Q: The target is a putative gamma-glutamylcyclotransferase from Planctomycetia: MNLFTYGTLMFPEVWQRISIDEFPAQPASLRGYEIYYVKGALYPGIIRTDRDSVVSGLLYVGLDEDTLFELDTYESSFYKRIPVVALTADGTEQECHAYTVPDSRRDLLTDRHWDAVRFRENELEKYLKG

The starting nanobody, numbered sequentially like the target, is: EVQLVESGGRLVRTGGSLRLSCAASGDTDDINLVGWFRQAPGKEREVVAEILRDDGTTWHADFVKGRFTISRDNAKNTVYLQMNSLKPEDTAVYYCAALLPHSYGPKPSHWGQGTQVTVSS

Predicted structure:
Amino acid sequence: MNLFTYGTLMFPEVWQRISIDEFPAQPASLRGYEIYYVKGALYPGIIRTDRDSVVSGLLYVGLDEDTLFELDTYESSFYKRIPVVALTADGTEQECHAYTVPDSRRDLLTDRHWDAVRFRENELEKYLKG
Amino acid sequence: EVQLVESGGRLVRTGGSLRLSCAASGDTDDINLVGWFRQAPGKEREVVAEILRDDGTTWHADFVKGRFTISRDNAKNTVYLQMNSLKPEDTAVYYCAALLPHSYGPKPSHWGQGTQVTVSS
């Protein structure tokens, strides 16, 4: 199975604590979603929007069931893993899955956009220690 | 460390009401989200309702909407589940859990022992 990631799973330091297995990954984007901090957290959630918004991330390819179990355990029941279509850099549409926040949980997200560069530079060390 | 203790589960008749309590003790300042979960015999555990500690934002599963209400008393470090219009299918062990999203994602880190709710027809 293919997985679009947009948050903490994009960082090898986070991934390697969850699974020792490595998978091919490439830059990709997801249209029709917005990304925000989860209230009280350093990690984000994405939620469906009617706006023409794009979330940047990484598309992991060829995940097995054991790896998916480890990732589902890490993401817990807060997110819902749903089918989505990601766009790779060459414009190819790729069917995959992503961990999203259901609309019913919108109030558990902030209005503050999450940014991967800011997370890497300012928050990743705190996250790994927590 | 955080400890969670549920209380209030008992036998009630269909249509009855019951209030569950989840008392938190220890390092409770780190708690962000508290949830009620339930597990009926032979079924997987499912989330019932959640409440953010800081601002009181709540969420309720569709199967309990309009019947159950999660609430909090931060001065007592206690979260409640008010259960009205109870049905036999609400029979389960009810657990409270602290969802602490500060490390490795939103995995619940602390669970109570559970309290049995039984709804007779």

A: All structures and effects here come from computation, not from experiment.

Q: Does the nanobody gain or lose affinity with Y104E, in CDR3?

A: It is predicted to lose a great deal. Tyr104 lies against the target's Arg17 and Tyr74. The glutamate variant cannot be placed reliably, so a need for the aromatic ring is only an inference.

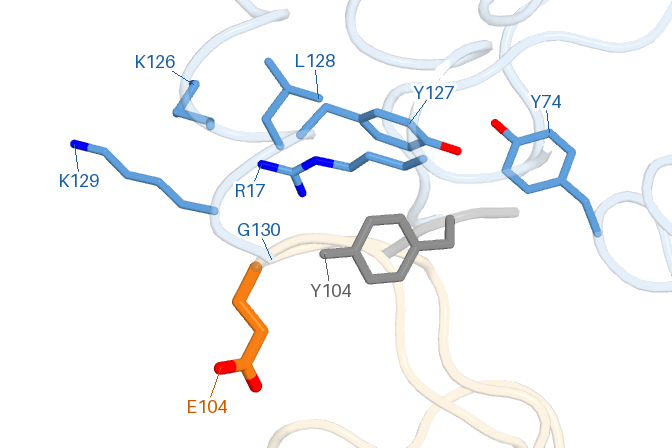
Y104E is overlaid on the earlier pose, with the old side chain gray, the new one orange, and target residues, including Arg17 and Tyr74, blue. These views use one predicted model apiece and draw its polar contacts as dashes; the text counts only contacts that most of the models share.

Q: Is G105A, next door, affinity-enhancing, affinity-reducing or neutral?

A: Affinity-reducing, by prediction. The backbone of Gly105 hydrogen-bonds to target Tyr127, while the alanine variant has no dependable pose. The loop may need glycine's flexibility or small size. The starting design stays.

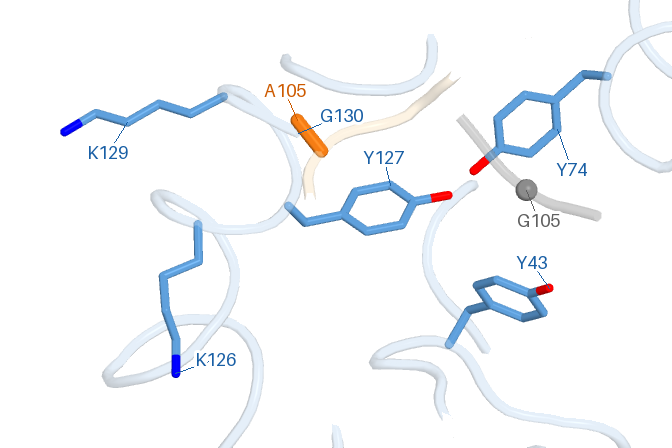
G105A is overlaid on the earlier pose near target Tyr43, Tyr74 and Tyr127.

Q: Would one expect L99I to bind less well?

A: No, better binding is expected, and the mutation is kept. Leu99 in CDR3 has no consistent target contact, and isoleucine only grazes target Tyr43. However, the nanobody's His102 now rests on target Leu42 and Lys126, suggesting that the beta-branched side chain helps by shaping the loop.

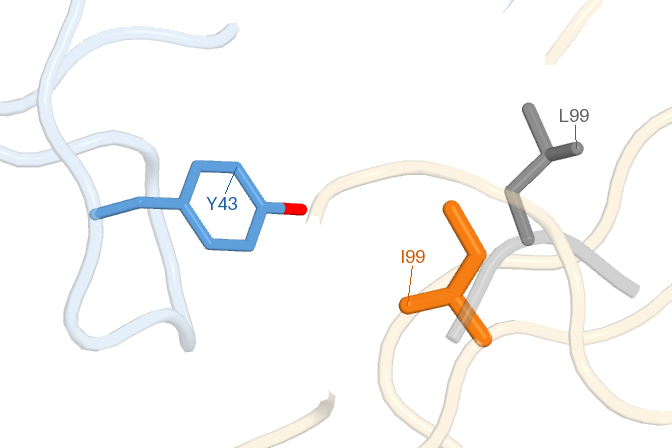
L99I is shown with target Tyr43.

Q: Tighter or looser binding after adding H102Y?

A: Tighter, in the model, making this the best design so far. Tyrosine keeps histidine's contacts with target Leu42 and Lys126, extends to Gly40 and Ala41, and forms a backbone-to-backbone hydrogen bond with Gly40. The larger ring probably seats CDR3 better against this target loop.

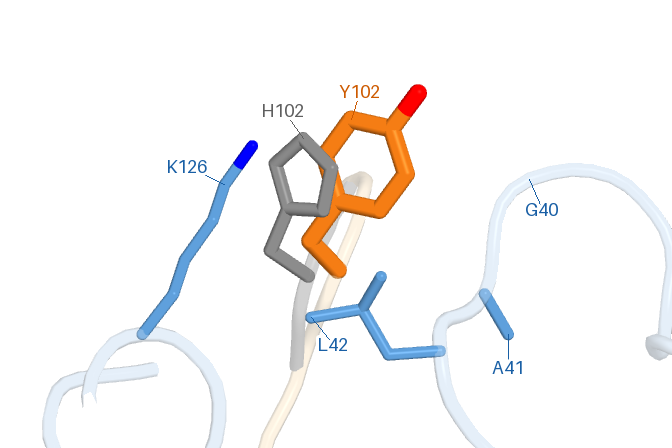
H102Y is shown with target Gly40, Ala41, Leu42 and Lys126.

Q: Up, down or flat: what does K107T do to binding?

A: Predicted binding goes sharply down. Lys107 in CDR3 lies against Thr73 on a target helix, whereas threonine hydrogen-bonds to the backbone of target Thr73 and Tyr74. Those bonds apparently cannot replace lysine's reach or charge.

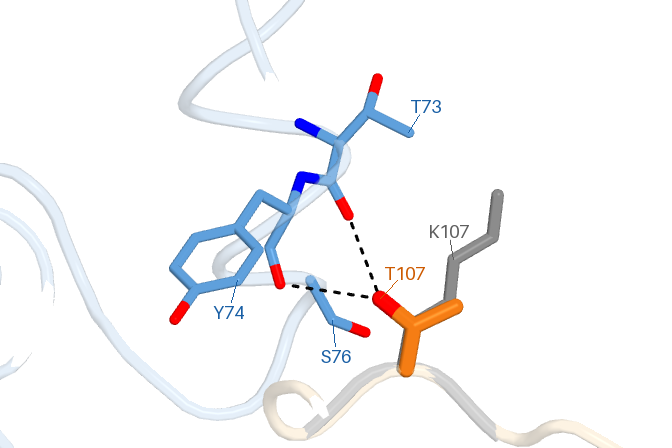
K107T is shown with target Thr73, Tyr74 and Ser76.

Q: Does Y102R gain or lose affinity against the best design so far?

A: It loses heavily in the prediction. Arginine only skims the target loop from Gly40 to Tyr43, without the backbone hydrogen bond, and the nanobody's Tyr104 loses contact with target Val14. A flexible, charged chain seems a poor substitute for the ring.

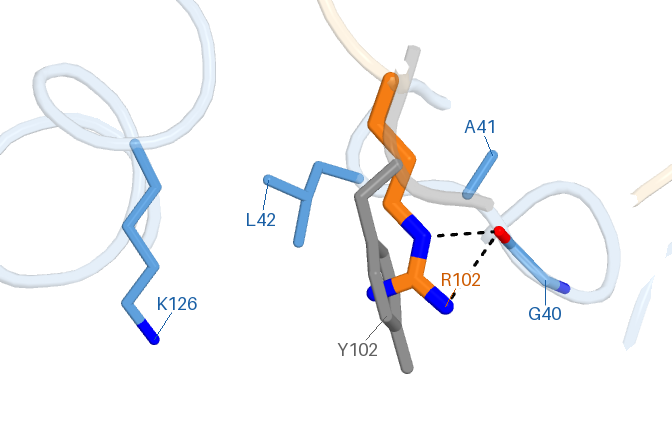
Y102R is shown with target Gly40, Ala41, Leu42 and Lys126.

Q: How would you categorise S103I?

A: Strongly affinity-reducing, as modelled. Ser103 in CDR3 lightly touches target Tyr43, Tyr127 and Gly130. Isoleucine presses on Gly130 and its backbone bonds to Tyr127, but neighbouring Tyr102 loses its hydrogen bond and its packing with target Gly40 and Ala41. The added bulk may dislodge that tyrosine.

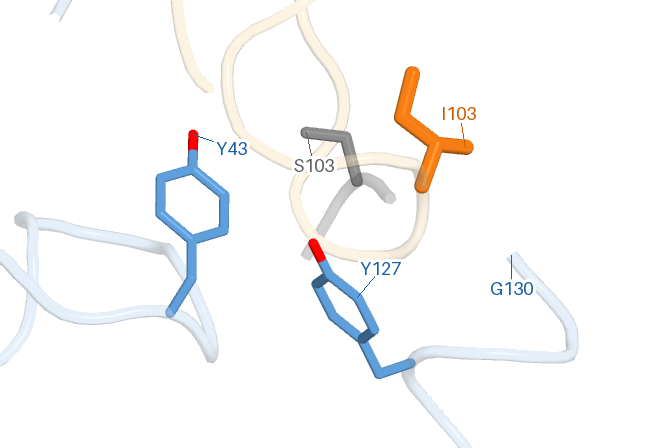
S103I is shown with target Tyr43, Tyr127 and Gly130.

Q: Would one anticipate weaker binding from P108Y?

A: Yes, weaker binding is predicted. Either residue at this CDR3 position just brushes target Ser76. The nanobody's Pro106 gains a backbone hydrogen bond to that serine, but its Lys107 comes away from target Thr73. Proline's rigidity may hold this stretch in place.

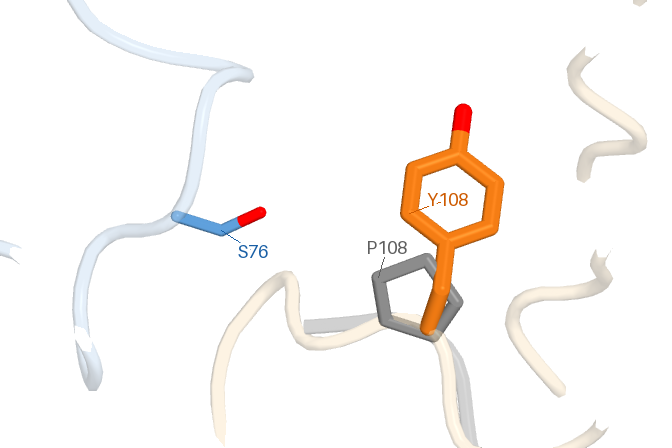
P108Y is shown with target Ser76.

Q: Tighter or looser after E50N, in CDR2?

A: Much looser, by prediction. Glu50 forms a salt bridge with target Arg105, which neutral asparagine cannot do. That is the likely cause, though the variant gives no trustworthy pose to inspect.

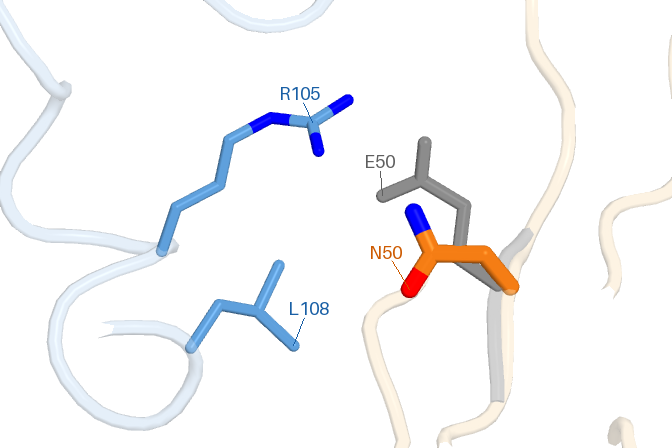
E50N is overlaid on the earlier pose near target Arg105 and Leu108.

Q: Is binding up, down or flat with S103T?

A: Down, in the model. Threonine makes the same faint contacts as serine with target Tyr43, Tyr127 and Gly130, so the contacts do not explain this step.

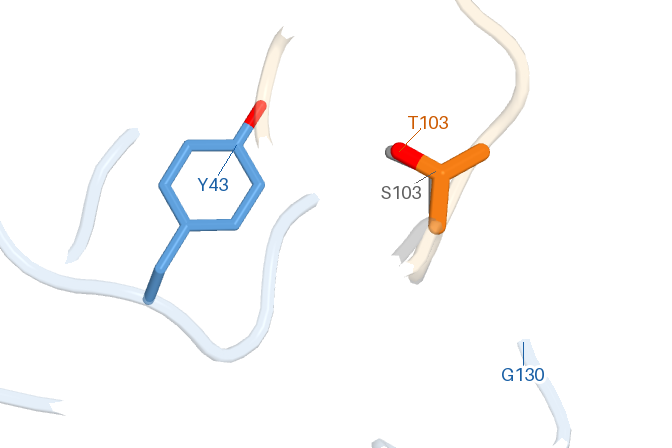
S103T is shown with target Tyr43 and Gly130.

Q: Is affinity gained or lost with Y102W?

A: A large loss is predicted. Tryptophan gives up tyrosine's hold on target Gly40, Ala41, Leu42 and Lys126, and merely grazes Tyr127 and Gly130. A new hydrogen bond from the nanobody's Trp59 to the backbone of target Ser104 does not compensate. The double ring may be too large for the site.

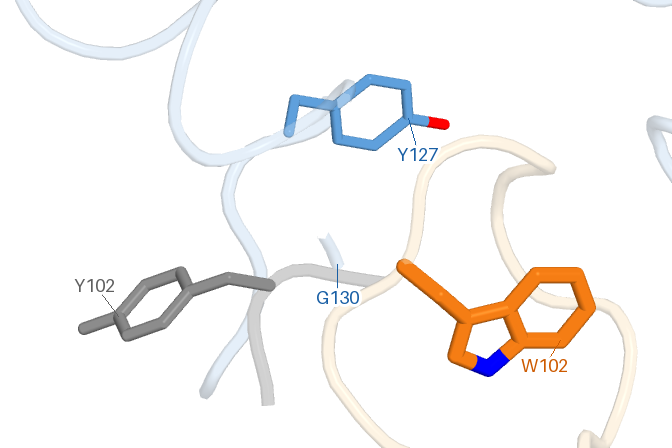
Y102W is shown near target Tyr127 and Gly130, with the old binder overlaid on the new pose.

Q: Does Y102N count as enhancing, reducing or neutral?

A: It reduces predicted affinity, so Tyr102 stays. Asparagine retains only the contact with target Leu42, and the backbone bond to Gly40 disappears. It probably offers too little surface to span this patch.

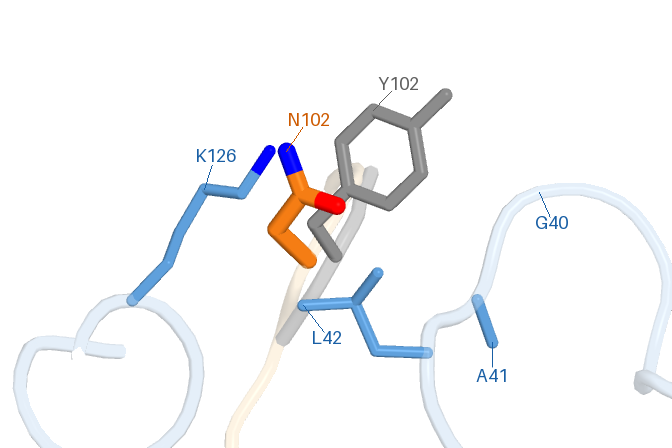
Y102N is shown with target Gly40, Ala41, Leu42 and Lys126.

Q: Should one expect N32T, in CDR1, to bind less well?

A: Yes, far weaker binding is expected. Threonine still lies against target Gly40 but lacks asparagine's hydrogen bond to the backbone of target Lys39. The nanobody's Tyr102 also loses its hold on target Gly40 and Ala41, suggesting that CDR1 and CDR3 support each other on this loop.

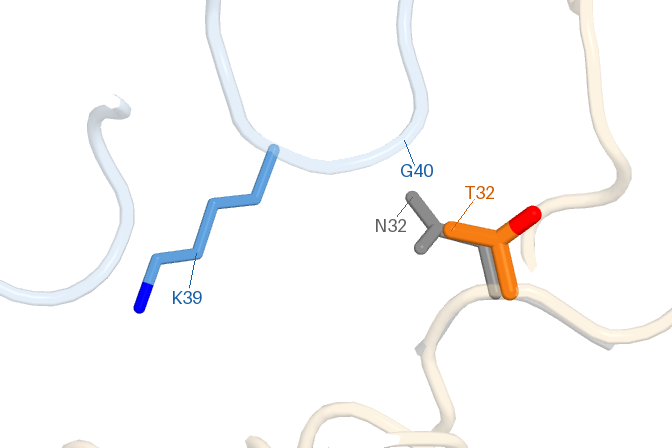
N32T is shown with target Lys39 and Gly40.

Q: Tighter or looser with P101K?

A: Tighter, as computed, and this becomes the best design so far. Like proline, lysine at this CDR3 position hardly meets target Gly40, but the nanobody's Lys107 gains contact with target Ser76. The benefit may be indirect, with the loop settling differently once proline's constraint is gone.

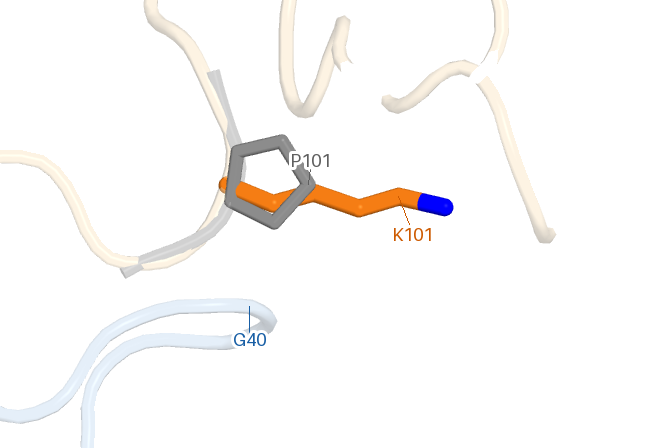
P101K is shown with target Gly40.

Q: Up, down or flat for P106M?

A: Far down, by prediction. Pro106 nestles among target Tyr43, Glu75, Phe78 and Tyr79. Methionine keeps Tyr43 and Phe78 and adds a backbone bond to Ser76, but loses the others, while the nanobody's Lys107 leaves target Thr73 and Ser76. A compact ring seems to suit this aromatic pocket better.

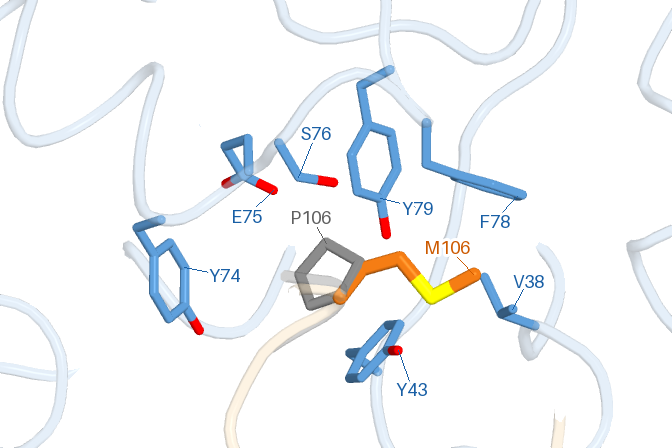
P106M is shown with target Tyr43, Glu75, Ser76, Phe78 and Tyr79.

Q: Does Y104L gain or lose affinity?

A: It loses affinity in the model. In the best design so far, Tyr104 hydrogen-bonds to the backbone of target Val14 and contacts Val14, Arg17, Tyr74, Tyr127 and Leu128. Leucine, shorter and without a hydroxyl, keeps only Tyr74 and Tyr127. The nanobody's Tyr102 also loses packing, so hydrophobicity alone appears insufficient.

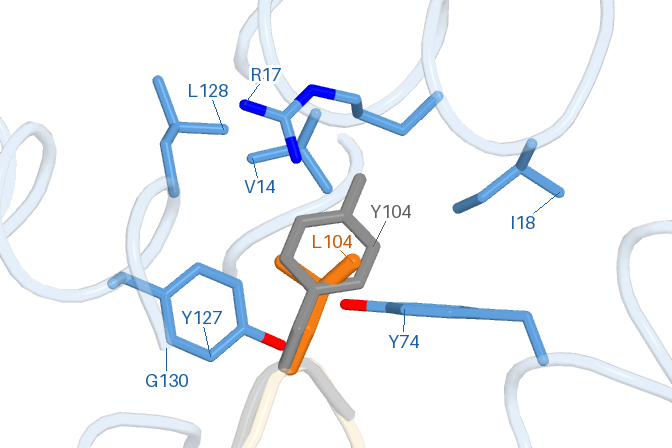
Y104L is shown with target Val14, Arg17, Tyr74, Tyr127 and Leu128.

Q: Which category fits Y104T?

A: Affinity-reducing, as predicted. Threonine hydrogen-bonds to the backbone of target Tyr127 and Gly130 and rests against Tyr127, but gives up tyrosine's other contacts. It is probably too short to bridge these target helices.

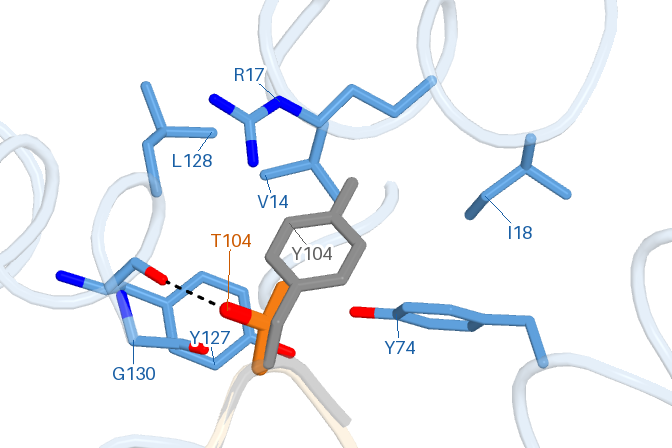
Y104T is shown with target Val14, Arg17, Tyr74, Tyr127 and Gly130.

Q: Which design ranks best overall?

A: The one carrying L99I+P101K+H102Y, which has a confidently modelled interface and is predicted to bind far better than the start.

Its sequence is: EVQLVESGGRLVRTGGSLRLSCAASGDTDDINLVGWFRQAPGKEREVVAEILRDDGTTWHADFVKGRFTISRDNAKNTVYLQMNSLKPEDTAVYYCAAILKYSYGPKPSHWGQGTQVTVSS

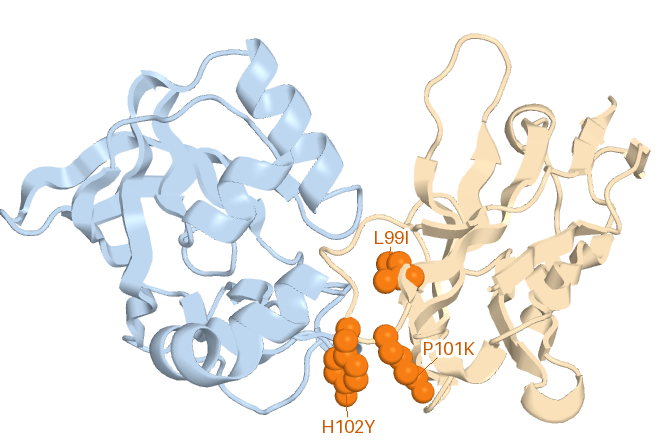
The whole final complex shows the target in pale blue, the binder in pale orange, and side chains that differ from the start as orange spheres.

Q: What does this target want from a binder?

A: The predictions favor two tyrosines in CDR3: Tyr102 against the target's Gly40 to Leu42 loop, and Tyr104 among its helices. Around them they favor small Ser103 and Gly105, compact Pro106 in the aromatic pocket, long Lys107 beside target Thr73 and Ser76, and rigid Pro108. Ile99 and Lys101 are preferred despite scant contact, perhaps for the loop shape they allow.

Outside CDR3, they favor Asn32 bonding to the backbone of target Lys39, and acidic Glu50 opposite target Arg105. The nanobody's Leu52, Asp55, Thr57 and Trp59 also meet the target, with Asp55 forming a salt bridge to Lys39, but no step tests them.

The predictions argue against enlarging binder positions 103 or 105, replacing either tyrosine or the prolines at 106 and 108, and removing the charge at 50. They also warn against trading packing for a new hydrogen bond, since several variants gain such a bond and still rank lower.